# Substitutions in a minibinder against an SCP2 domain-containing protein

The binder covers a largely nonpolar patch on an SCP2 domain-containing protein from Actinomycetes, formed by two helical stretches and the loops beside them.

Target sequence: MTVGPLFPPERLAALRSGDLADVRAALAGLPRAELAAWLATSEGEAVLRTVFERMPERYTGGPMDGQQTARWVVEREPAETLAYDLVLTEDNCEVRRTGTSGEPTVTLTLDAVSFVEMASAAAQGMDLLLQGRLQIQGDVHLAVRMESLFGLAAPGEPG

Starting binder, 81 residues: HISFEEALERFRYLTKKYRKSKAEGESEFFLEEILEDLIKAFKEIFHFLFPGDDFEEFEKFYSDDDFKNWIKDFLKKLDKQ

Predicted structure:
């Protein structure tokens, strides 16, 4: 599996940019196996960390009962699983490493490719759930709101 | 009503059945029967995810054709993977 030739500087810059359109364009044409292998490297891990750390900037919020915690578990075999807690209120989002908060309201588990696709709006969470690529434990109602809370929901989704 | 996990498992099973049957050249009638079952399973999942609506009220706003079209788009996305 080749990582270097598929990741020229301009693609790497787009992946690091945090701009949804640039990230989606950078993901286009990458075979999933190649993307998965790269996301398991230290360079890919840095991108995943940046996505999480910028979540507060993207949070649009919405009606919420107090404080809710969404635990995201991103699987990157053979690399170590990456996990973050998003601590949410109606108008605020904080990002914490898992294990520094109490019991989460919901846990979302998915592979790194699925996570990047969902985070860039290249894939819809409902599609990932129906395919078995996304697993939800806990409050499924909070889980389905993640996309809208971060401004990723497409018009015309049921509900 | 079946559990959320059971509805998901049923939907995923029917999706695999549809795609395998289509690849094997099964008739349009057979594929349509699977689509009808997919619509039913999808509605069960939808009910669990969006419980704020009365299921009967929900059906006033979304037809079976709306759900069928969504499922066909979903299946098309899977074929492009």
């Amino acid at each position: 599996m080749t990582v270097g030739p598929l990741f020229p500087p301009e693609r790497l810059a787009a992946l690091r940019s945090g701009d949804l359109a640039d990230v989606r364009a950078a993901l286009a044409g990458l075979p999933r196996a190649e993307l998965a292998a790269w996301l398991a490297t230290s360079e890919g891990e840095a991108v995943l960390r940046t996505v999480f750390e910028r979540m507060p900037e993207r949070y649009t919020g919405g009606p919420m009962d107090g404080q809710q915690t969404a635990r995201w578990v991103v699987e990157r075999e053979p690399a170590e699983t990456l996990a973050y807690d998003l601590v949410l209120t109606e108008d605020n989002c904080e990002v914490r490493r898992t294990g520094t908060s109490g019991e989460p309201t919901v846990t979302l588990t998915l592979d790194a490719v699925s996570f990047v696709e969902m985070a860039s709006a290249a894939a819809q969470g409902m599609d990932l759930l129906l395919q078995g690529r996304l697993q939800i434990q806990g409050d499924v109602h909070l889980a389905v709101r993640m996309e809208s809370l971060f401004g990723l929901a497409a018009p015309g989704e049921p509900g | 009503h079946i559990s959320f996990e059971e509805a998901l498992e049923r939907f995923r099973y029917l999706t695999k059945k549809y795609r395998k049957s289509k690849a094997e050249g099964e008739s349009e009638f057979f594929l349509e029967e699977i689509l009808e079952d997919l619509i039913k399973a999808f509605k069960e999942i939808f009910h669990f995810l969006f419980p704020g609506d009365d299921f009967e009220e929900f059906e006033k706003f979304y037809s079976d054709d709306d759900f069928k079209n969504w499922i066909k788009d979903f299946l098309k996305k899977l074929d492009k993977q």

One target helix presents M126, D127, L129, L130 and Q131. Another presents V140, H141 and V144, and a loop carrying G156 and P158 lies nearby. Throughout, R32 and all residues numbered above 81 are the target's, and the rest are the binder's.

Nothing here is measured in a lab: both the structures and the effects of substitutions are computed predictions. Each trial is compared with the parent, the best design up to that point.

## Trial 1: L8->F + F11->H + Y62->W

In the binder's first helix, L8 rests against L129 and F11 against L130, while loop residue Y62 grazes G159. The modelled interface deteriorates sharply, and the parent stays. The variant cannot be placed reliably on the target. A bulkier residue at 8 and a more polar one at 11 may suit the target's leucines poorly.

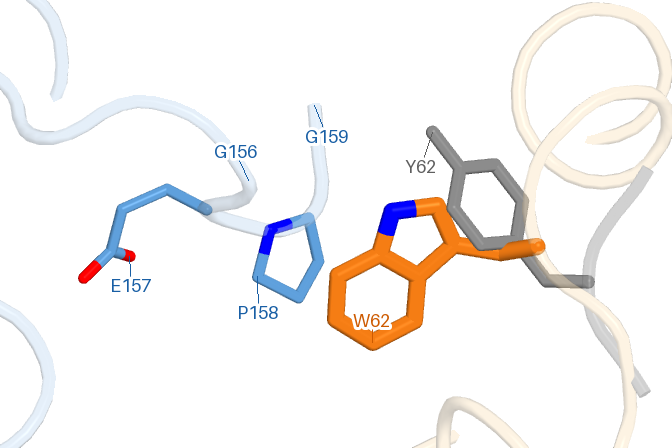
Y62->W overlaid on the parent's pose near G156, E157, P158 and G159, with the old side chain gray, the new one orange and target residues blue. These views use one predicted model apiece and draw its polar contacts as dashes; the text counts only contacts that most of the models share.

## Trial 2: F50->Y + D73->N + F74->H

F50, in helix 2, touches V144. In helix 4, F74 lies against D127, L130 and Q131, and D73 has no lasting contact. The modelled interface improves, and this variant becomes the parent. H74 hydrogen-bonds to D127 while still touching L130, Y50 keeps V144, and N73 stays clear of the target. Histidine plausibly suits this partly polar spot, although no single substitution can take the credit.

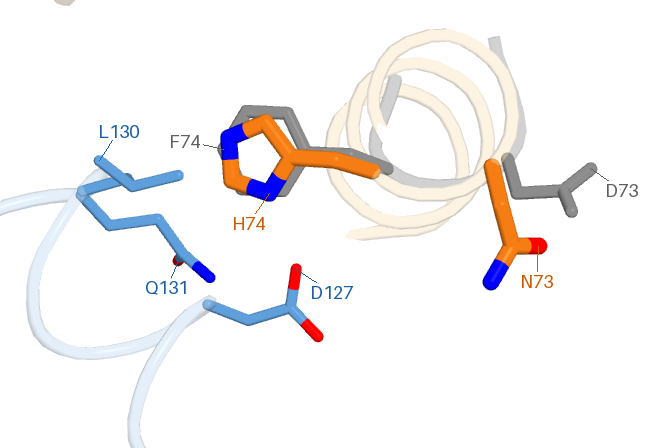
F74->H and D73->N with target D127, L130 and Q131.

## Trial 3: F46->E + L49->A + Y62->P

In helix 2, F46 touches M126 and P158, while L49 spans M126, V140 and V144 and hydrogen-bonds to H141 through its backbone. Y62 now meets P158. The result is a large deterioration of the modelled interface, so the parent stands. E46 and P62 lose the target, and A49 retains only V144 and the backbone bond. Stripping away so much nonpolar contact is the likely cost.

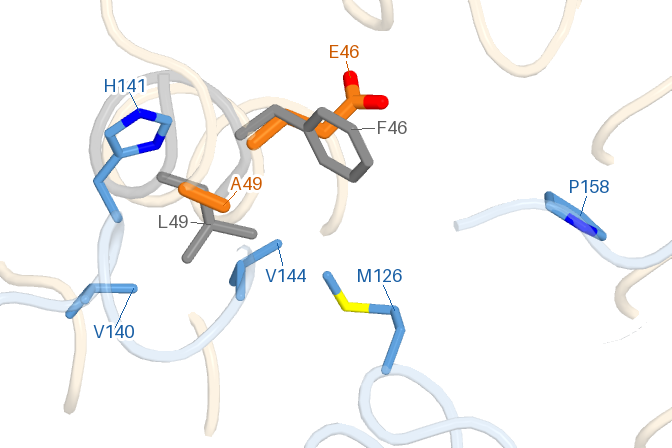
L49->A and F46->E with target M126, V140, H141, V144 and P158.

## Trial 4: L49->P + F58->Y + Q81->L

L49 sits among M126, V140 and V144, F58 in helix 3 touches P158, and terminal Q81 hydrogen-bonds to Q131. The modelled interface deteriorates markedly, and the variant is dropped. P49 and Y58 have no lasting contacts, and L81 only brushes Q131 and R133. Proline, which lacks a backbone NH, may distort helix 2 as well as removing leucine's reach.

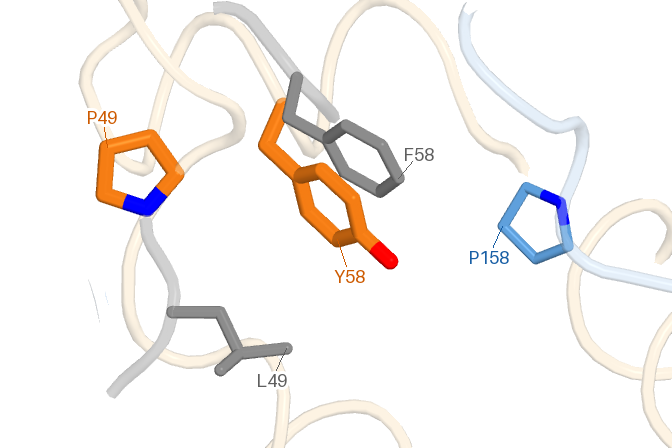
L49->P and F58->Y near target P158, with the parent overlaid on the variant's pose.

## Trial 5: F11->K + R12->L + F42->Y

All three original residues touch L130. F42 also meets M126, and R12 hydrogen-bonds to the backbone of L129 and L130. This combination makes the modelled interface deteriorate severely and is discarded. No dependable binding pose emerges. Leucine's side chain cannot make arginine's hydrogen bonds, and lysine brings a charge to a nonpolar contact, so either could contribute.

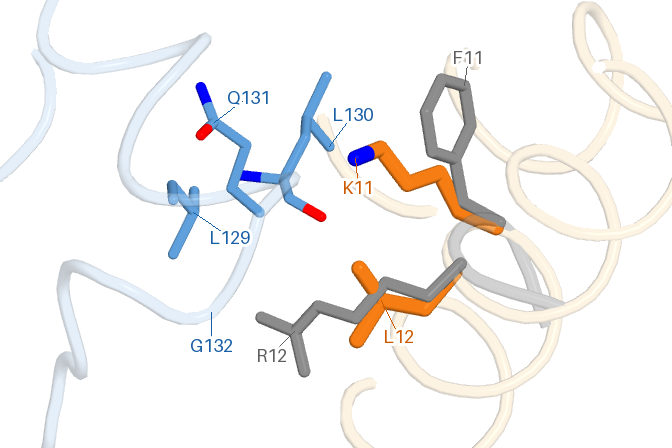
R12->L and F11->K overlaid on the parent's pose by target L129, L130, Q131 and G132.

## Trial 6: R12->S + Y50->F + L78->I

R12 bonds to the backbone of L129 and L130, Y50 touches V144, and L78 in helix 4 leans on Q131. The modelled interface deteriorates substantially, leaving the parent in place. F50 and I78 keep the same partners, but S12 loses the target. Serine is probably too short to reach the backbone that arginine holds.

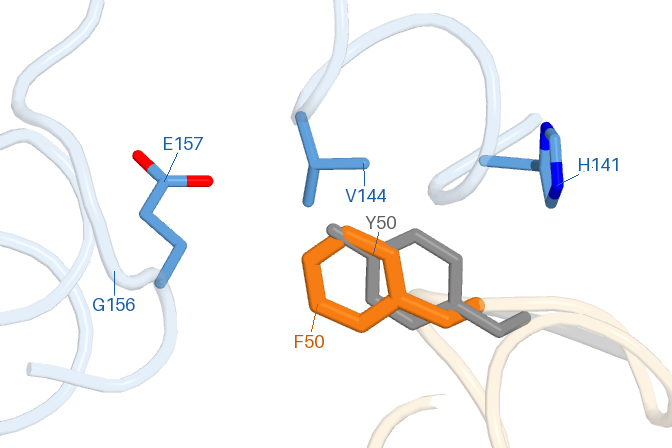
Y50->F with target H141, V144, G156 and E157.

## Trial 7: F4->S + L49->M + F58->Y

F4, in helix 1, touches L129 and V140. L49 covers M126, V140 and V144, and F58 meets P158. A steep deterioration of the modelled interface rules this variant out. S4 loses both partners, M49 adds L129 but drops the backbone bond to H141, and Y58 hydrogen-bonds to the G156 backbone. The gains apparently cannot offset the losses.

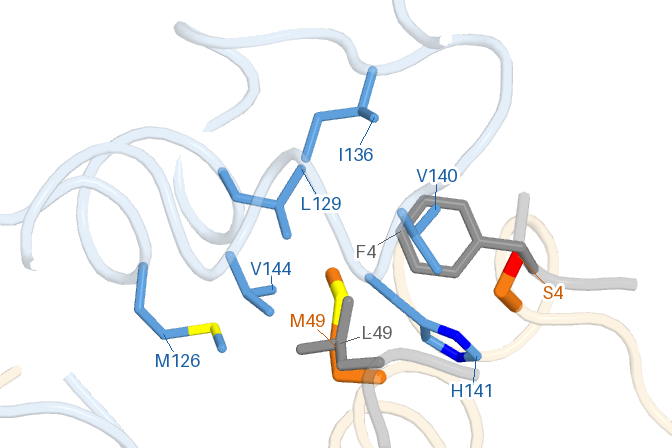
L49->M and F4->S with target M126, L129, I136, V140, H141 and V144.

## Trial 8: F4->M + P51->F + W70->Q

F4 contacts L129 and V140, and P51 at the end of helix 2 rests on H141. W70, in helix 4, spreads across M126, D127, L130 and P158. With these substitutions the modelled interface improves, and all three pass into the new parent.

M4 keeps V140, while F51 only grazes H141 and Q70 only grazes G156. Elsewhere, L8 gains L130, L49 gains L129 and Q81 hydrogen-bonds to R32. Removing tryptophan's bulk may let the binder settle differently, but the substituted residues' own contacts do not explain the gain.

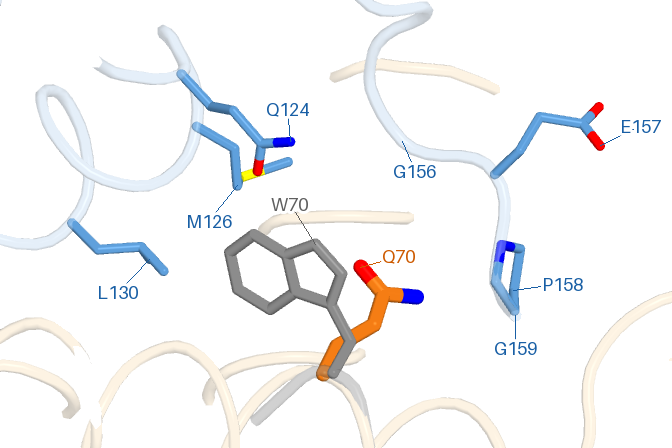
W70->Q with target Q124, M126, L130, G156, E157, P158 and G159.

## Trial 9: F48->N + F51->P + Q70->W

These residues make only glancing contacts: F48 with V140 and H141, F51 with H141, and Q70 with G156. The modelled interface deteriorates, and the parent is retained. P51 and W70 regain their earlier partners and N48 stays marginal, but L49 loses L129. This fits the idea that tryptophan alters how the binder sits, without isolating it.

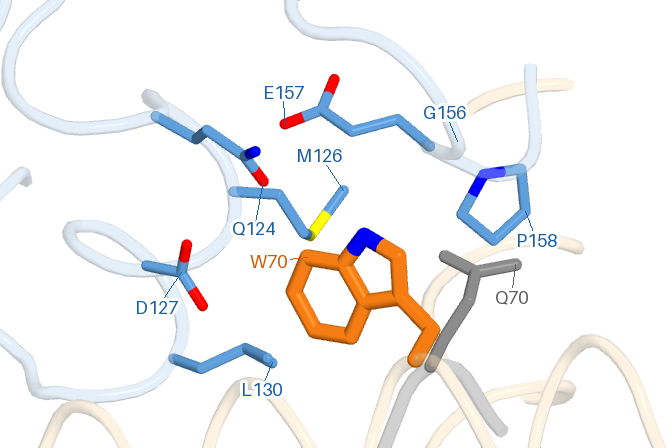
Q70->W with target Q124, M126, D127, L130, G156, E157 and P158.

## Trial 10: T15->E + L35->V + F51->P

T15 in helix 1 and L35 in helix 2 have no lasting target contact, and F51 skims H141. The modelled interface deteriorates heavily, so nothing is carried forward. P51 rests on H141, V35 stays away from the target, and E15 brushes L130. The L49–H141 and Q81–Q131 hydrogen bonds disappear. A charge near L130 or looser packing within the binder could be responsible.

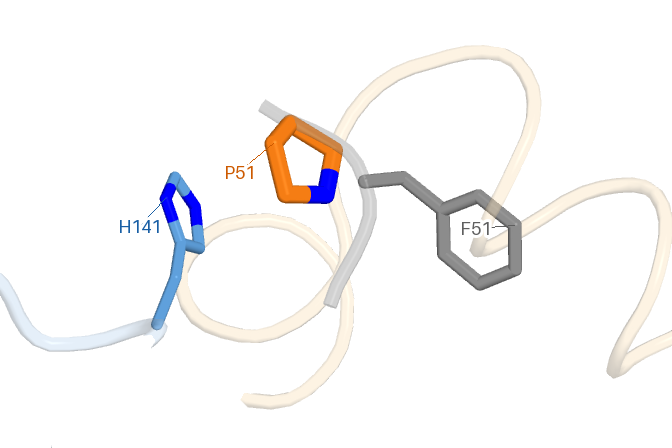
F51->P beside target H141.

## Trial 11: F48->N + F51->P + L78->Y

F48 lightly touches V140 and H141, F51 lightly touches H141, and L78 lies against Q131. Here the modelled interface deteriorates by a wide margin, and the parent holds. N48 and P51 contribute little contact. Y78 reaches D127 as well as Q131, but K77 no longer packs against D127 and Q81 loses R32. The larger ring may displace the end of helix 4.

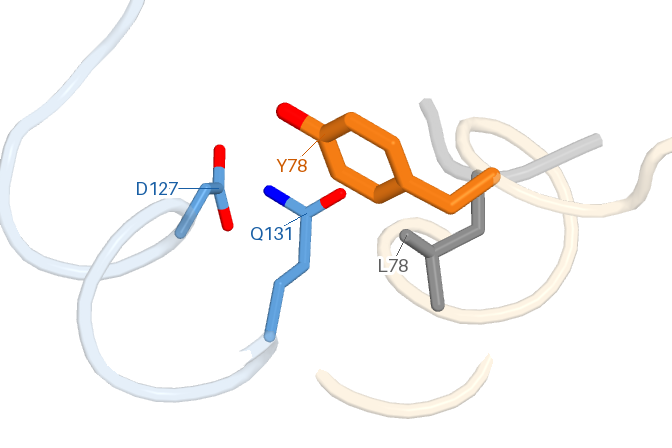
L78->Y with target D127 and Q131.

## Trial 12: M4->L + F51->P + G52->E

M4 touches V140, while F51 and loop residue G52 skim H141. The modelled interface is essentially unchanged, and the parent is kept. L4 only grazes V140, P51 rests on H141, and E52 has no lasting contact. The backbone bond to H141 passes from L49 to F48. Proline at 51 seems tolerable, which points toward its companion substitutions in trials 9 to 11.

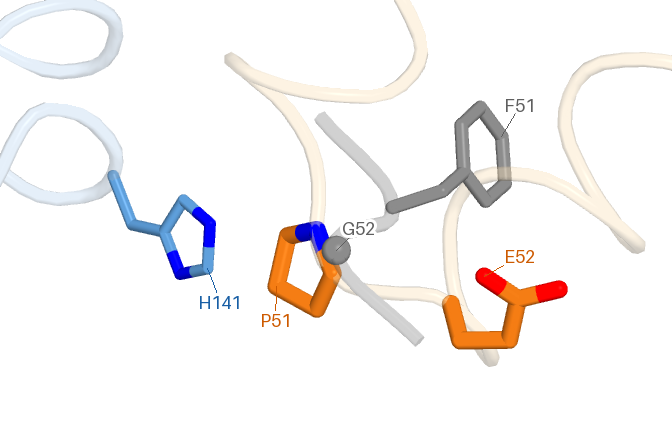
F51->P and G52->E beside target H141.

## Trial 13: F46->Y + L49->I + D66->N

F46 now touches G156, L49 reaches M126, L129, V140 and V144, and D66 in helix 4 has no target partner. The modelled interface deteriorates, and the variant is set aside. Y46 and N66 make no lasting contact, and I49 keeps only V144 and the backbone bond to H141. Isoleucine branches nearer the backbone and apparently cannot match leucine's fit.

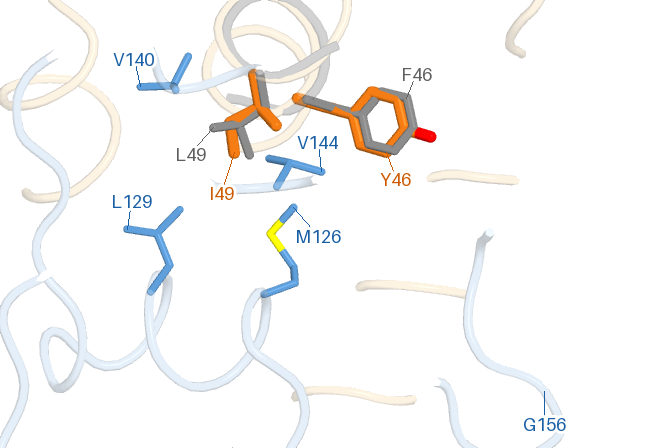
L49->I and F46->Y with target M126, L129, V140, V144 and G156.

## Trial 14: M4->F + F46->H + L78->Q

M4 meets V140, F46 meets G156, and L78 meets Q131. The deterioration in the modelled interface is large, and the parent remains. F4 and Q78 keep those partners, but H46 only brushes M126. L8 loses L130, and Q81 loses R32. More polar side chains at 46 and 78 may fit less well, though the cause is unresolved.

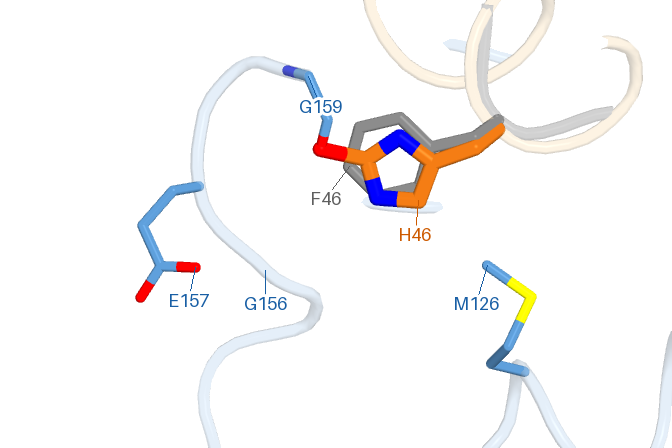
F46->H with target M126, G156, E157 and G159.

## Trial 15: L8->F + R12->I + L49->F

L8 lies against L129 and L130, R12 bonds to their backbone, and L49 nestles among M126, L129, V140 and V144. The modelled interface deteriorates drastically, and the substitutions are dropped. The binder's position becomes too uncertain to assign contacts. Two phenyl rings may crowd sites that suit leucine, while isoleucine removes arginine's hydrogen bonds.

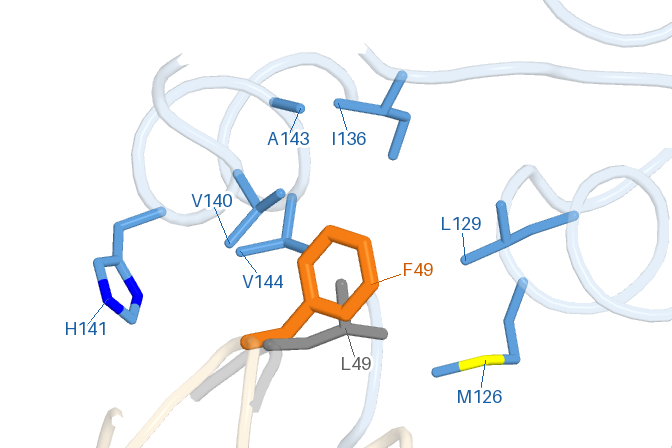
L49->F overlaid on the parent's pose among target M126, L129, I136, V140, H141, A143 and V144.

## Trial 16: L49->M + Y50->H + Y62->F

L49 contacts M126, L129, V140, H141 and V144, while Y50 touches V144 and Y62 touches P158. Relative to the parent, which stays, the modelled interface deteriorates. M49 preserves all of leucine's contacts, but H50 only grazes H141 and V144, and F62 loses P158. The cost may therefore lie with the two tyrosine replacements.

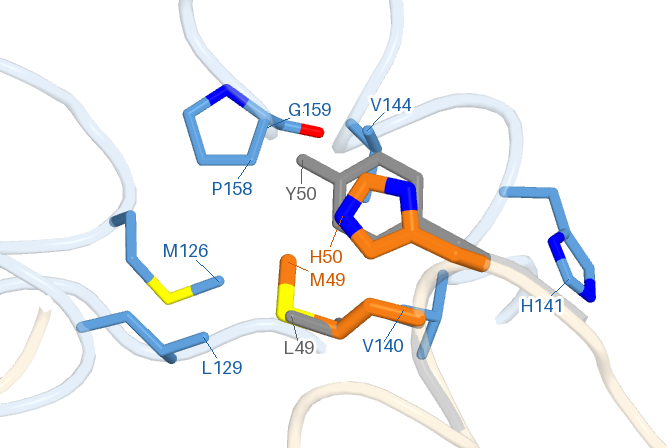
L49->M and Y50->H with target M126, L129, V140, H141, V144, P158 and G159.

## Trial 17: R12->L + Y62->M + D66->N

R12 holds the backbone of L129 and L130, Y62 rests on P158, and D66 is out of contact. The modelled interface deteriorates greatly, and the parent is unchanged. The prediction settles on no trustworthy pose. Losing arginine's hydrogen bonds is a likely cause, since the other two positions changed with milder results in trials 13 and 16.

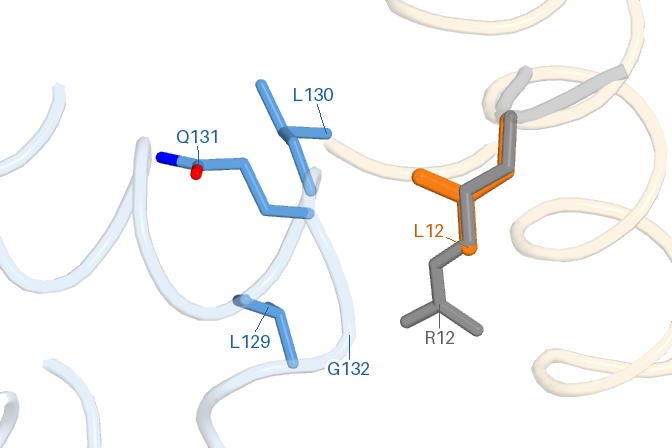
R12->L overlaid on the parent's pose by target L129, L130, Q131 and G132.

## Trial 18: F11->K + R12->H + Y50->S

F11 lies against L130, R12 bonds to the backbone of L129 and L130, and Y50 covers V144. A major deterioration of the modelled interface follows, and the variant is rejected. Its placement on the target is unreliable. Histidine can donate hydrogen bonds but probably lacks arginine's reach, and both other substitutions remove aromatic rings from nonpolar contacts.

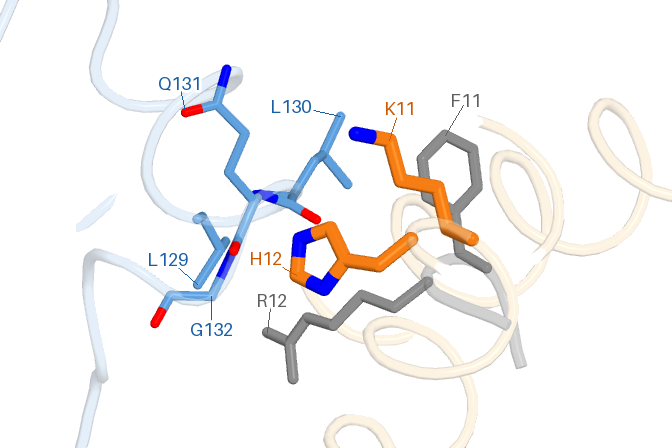
R12->H and F11->K overlaid on the parent's pose by target L129, L130, Q131 and G132.

## The resulting design

The best design comes from trial 8 and carries F4->M + F50->Y + P51->F + W70->Q + D73->N + F74->H. Its modelled interface is confidently predicted and greatly improved over the start.

Final sequence: HISMEEALERFRYLTKKYRKSKAEGESEFFLEEILEDLIKAFKEIFHFLYFGDDFEEFEKFYSDDDFKNQIKNHLKKLDKQ

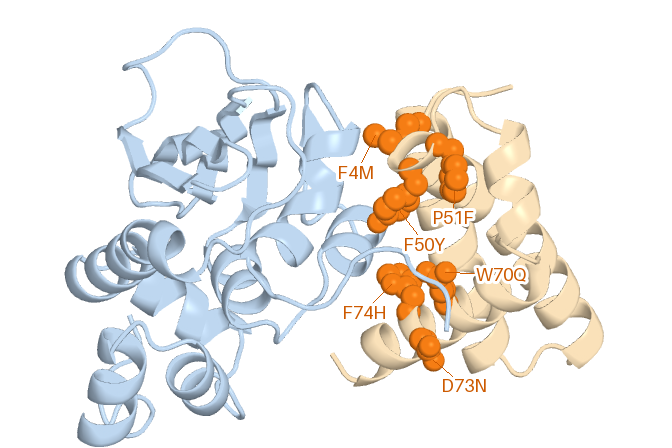
The final complex, with the target pale blue, the binder pale orange and side chains that differ from the start as orange spheres.

## What this target wants from a binder

The predictions favor nonpolar cover over the target's M126, L129, L130, V140 and V144. The binder supplies it with M4, L8, F11, F42, L49 and Y50, while F46 and Y62 meet the G156–P158 loop. Leucine is favored at 49, where it spans both target helices.

They also favor polar partners around that patch. R12 hydrogen-bonds to the backbone of L129 and L130, and every variant replacing it deteriorates sharply. H74 hydrogen-bonds to D127, K77 forms a salt bridge with D127 and a hydrogen bond with Q124, and Q81 bonds to R32 and Q131, with L78 resting on Q131. Position 70 appears not to need a large aromatic.

Because substitutions are always tried together, the warnings are inferences. The predictions argue against replacing R12, L49 or L78, enlarging L8, putting serine at 4, or placing polar or charged residues at 11 and 46.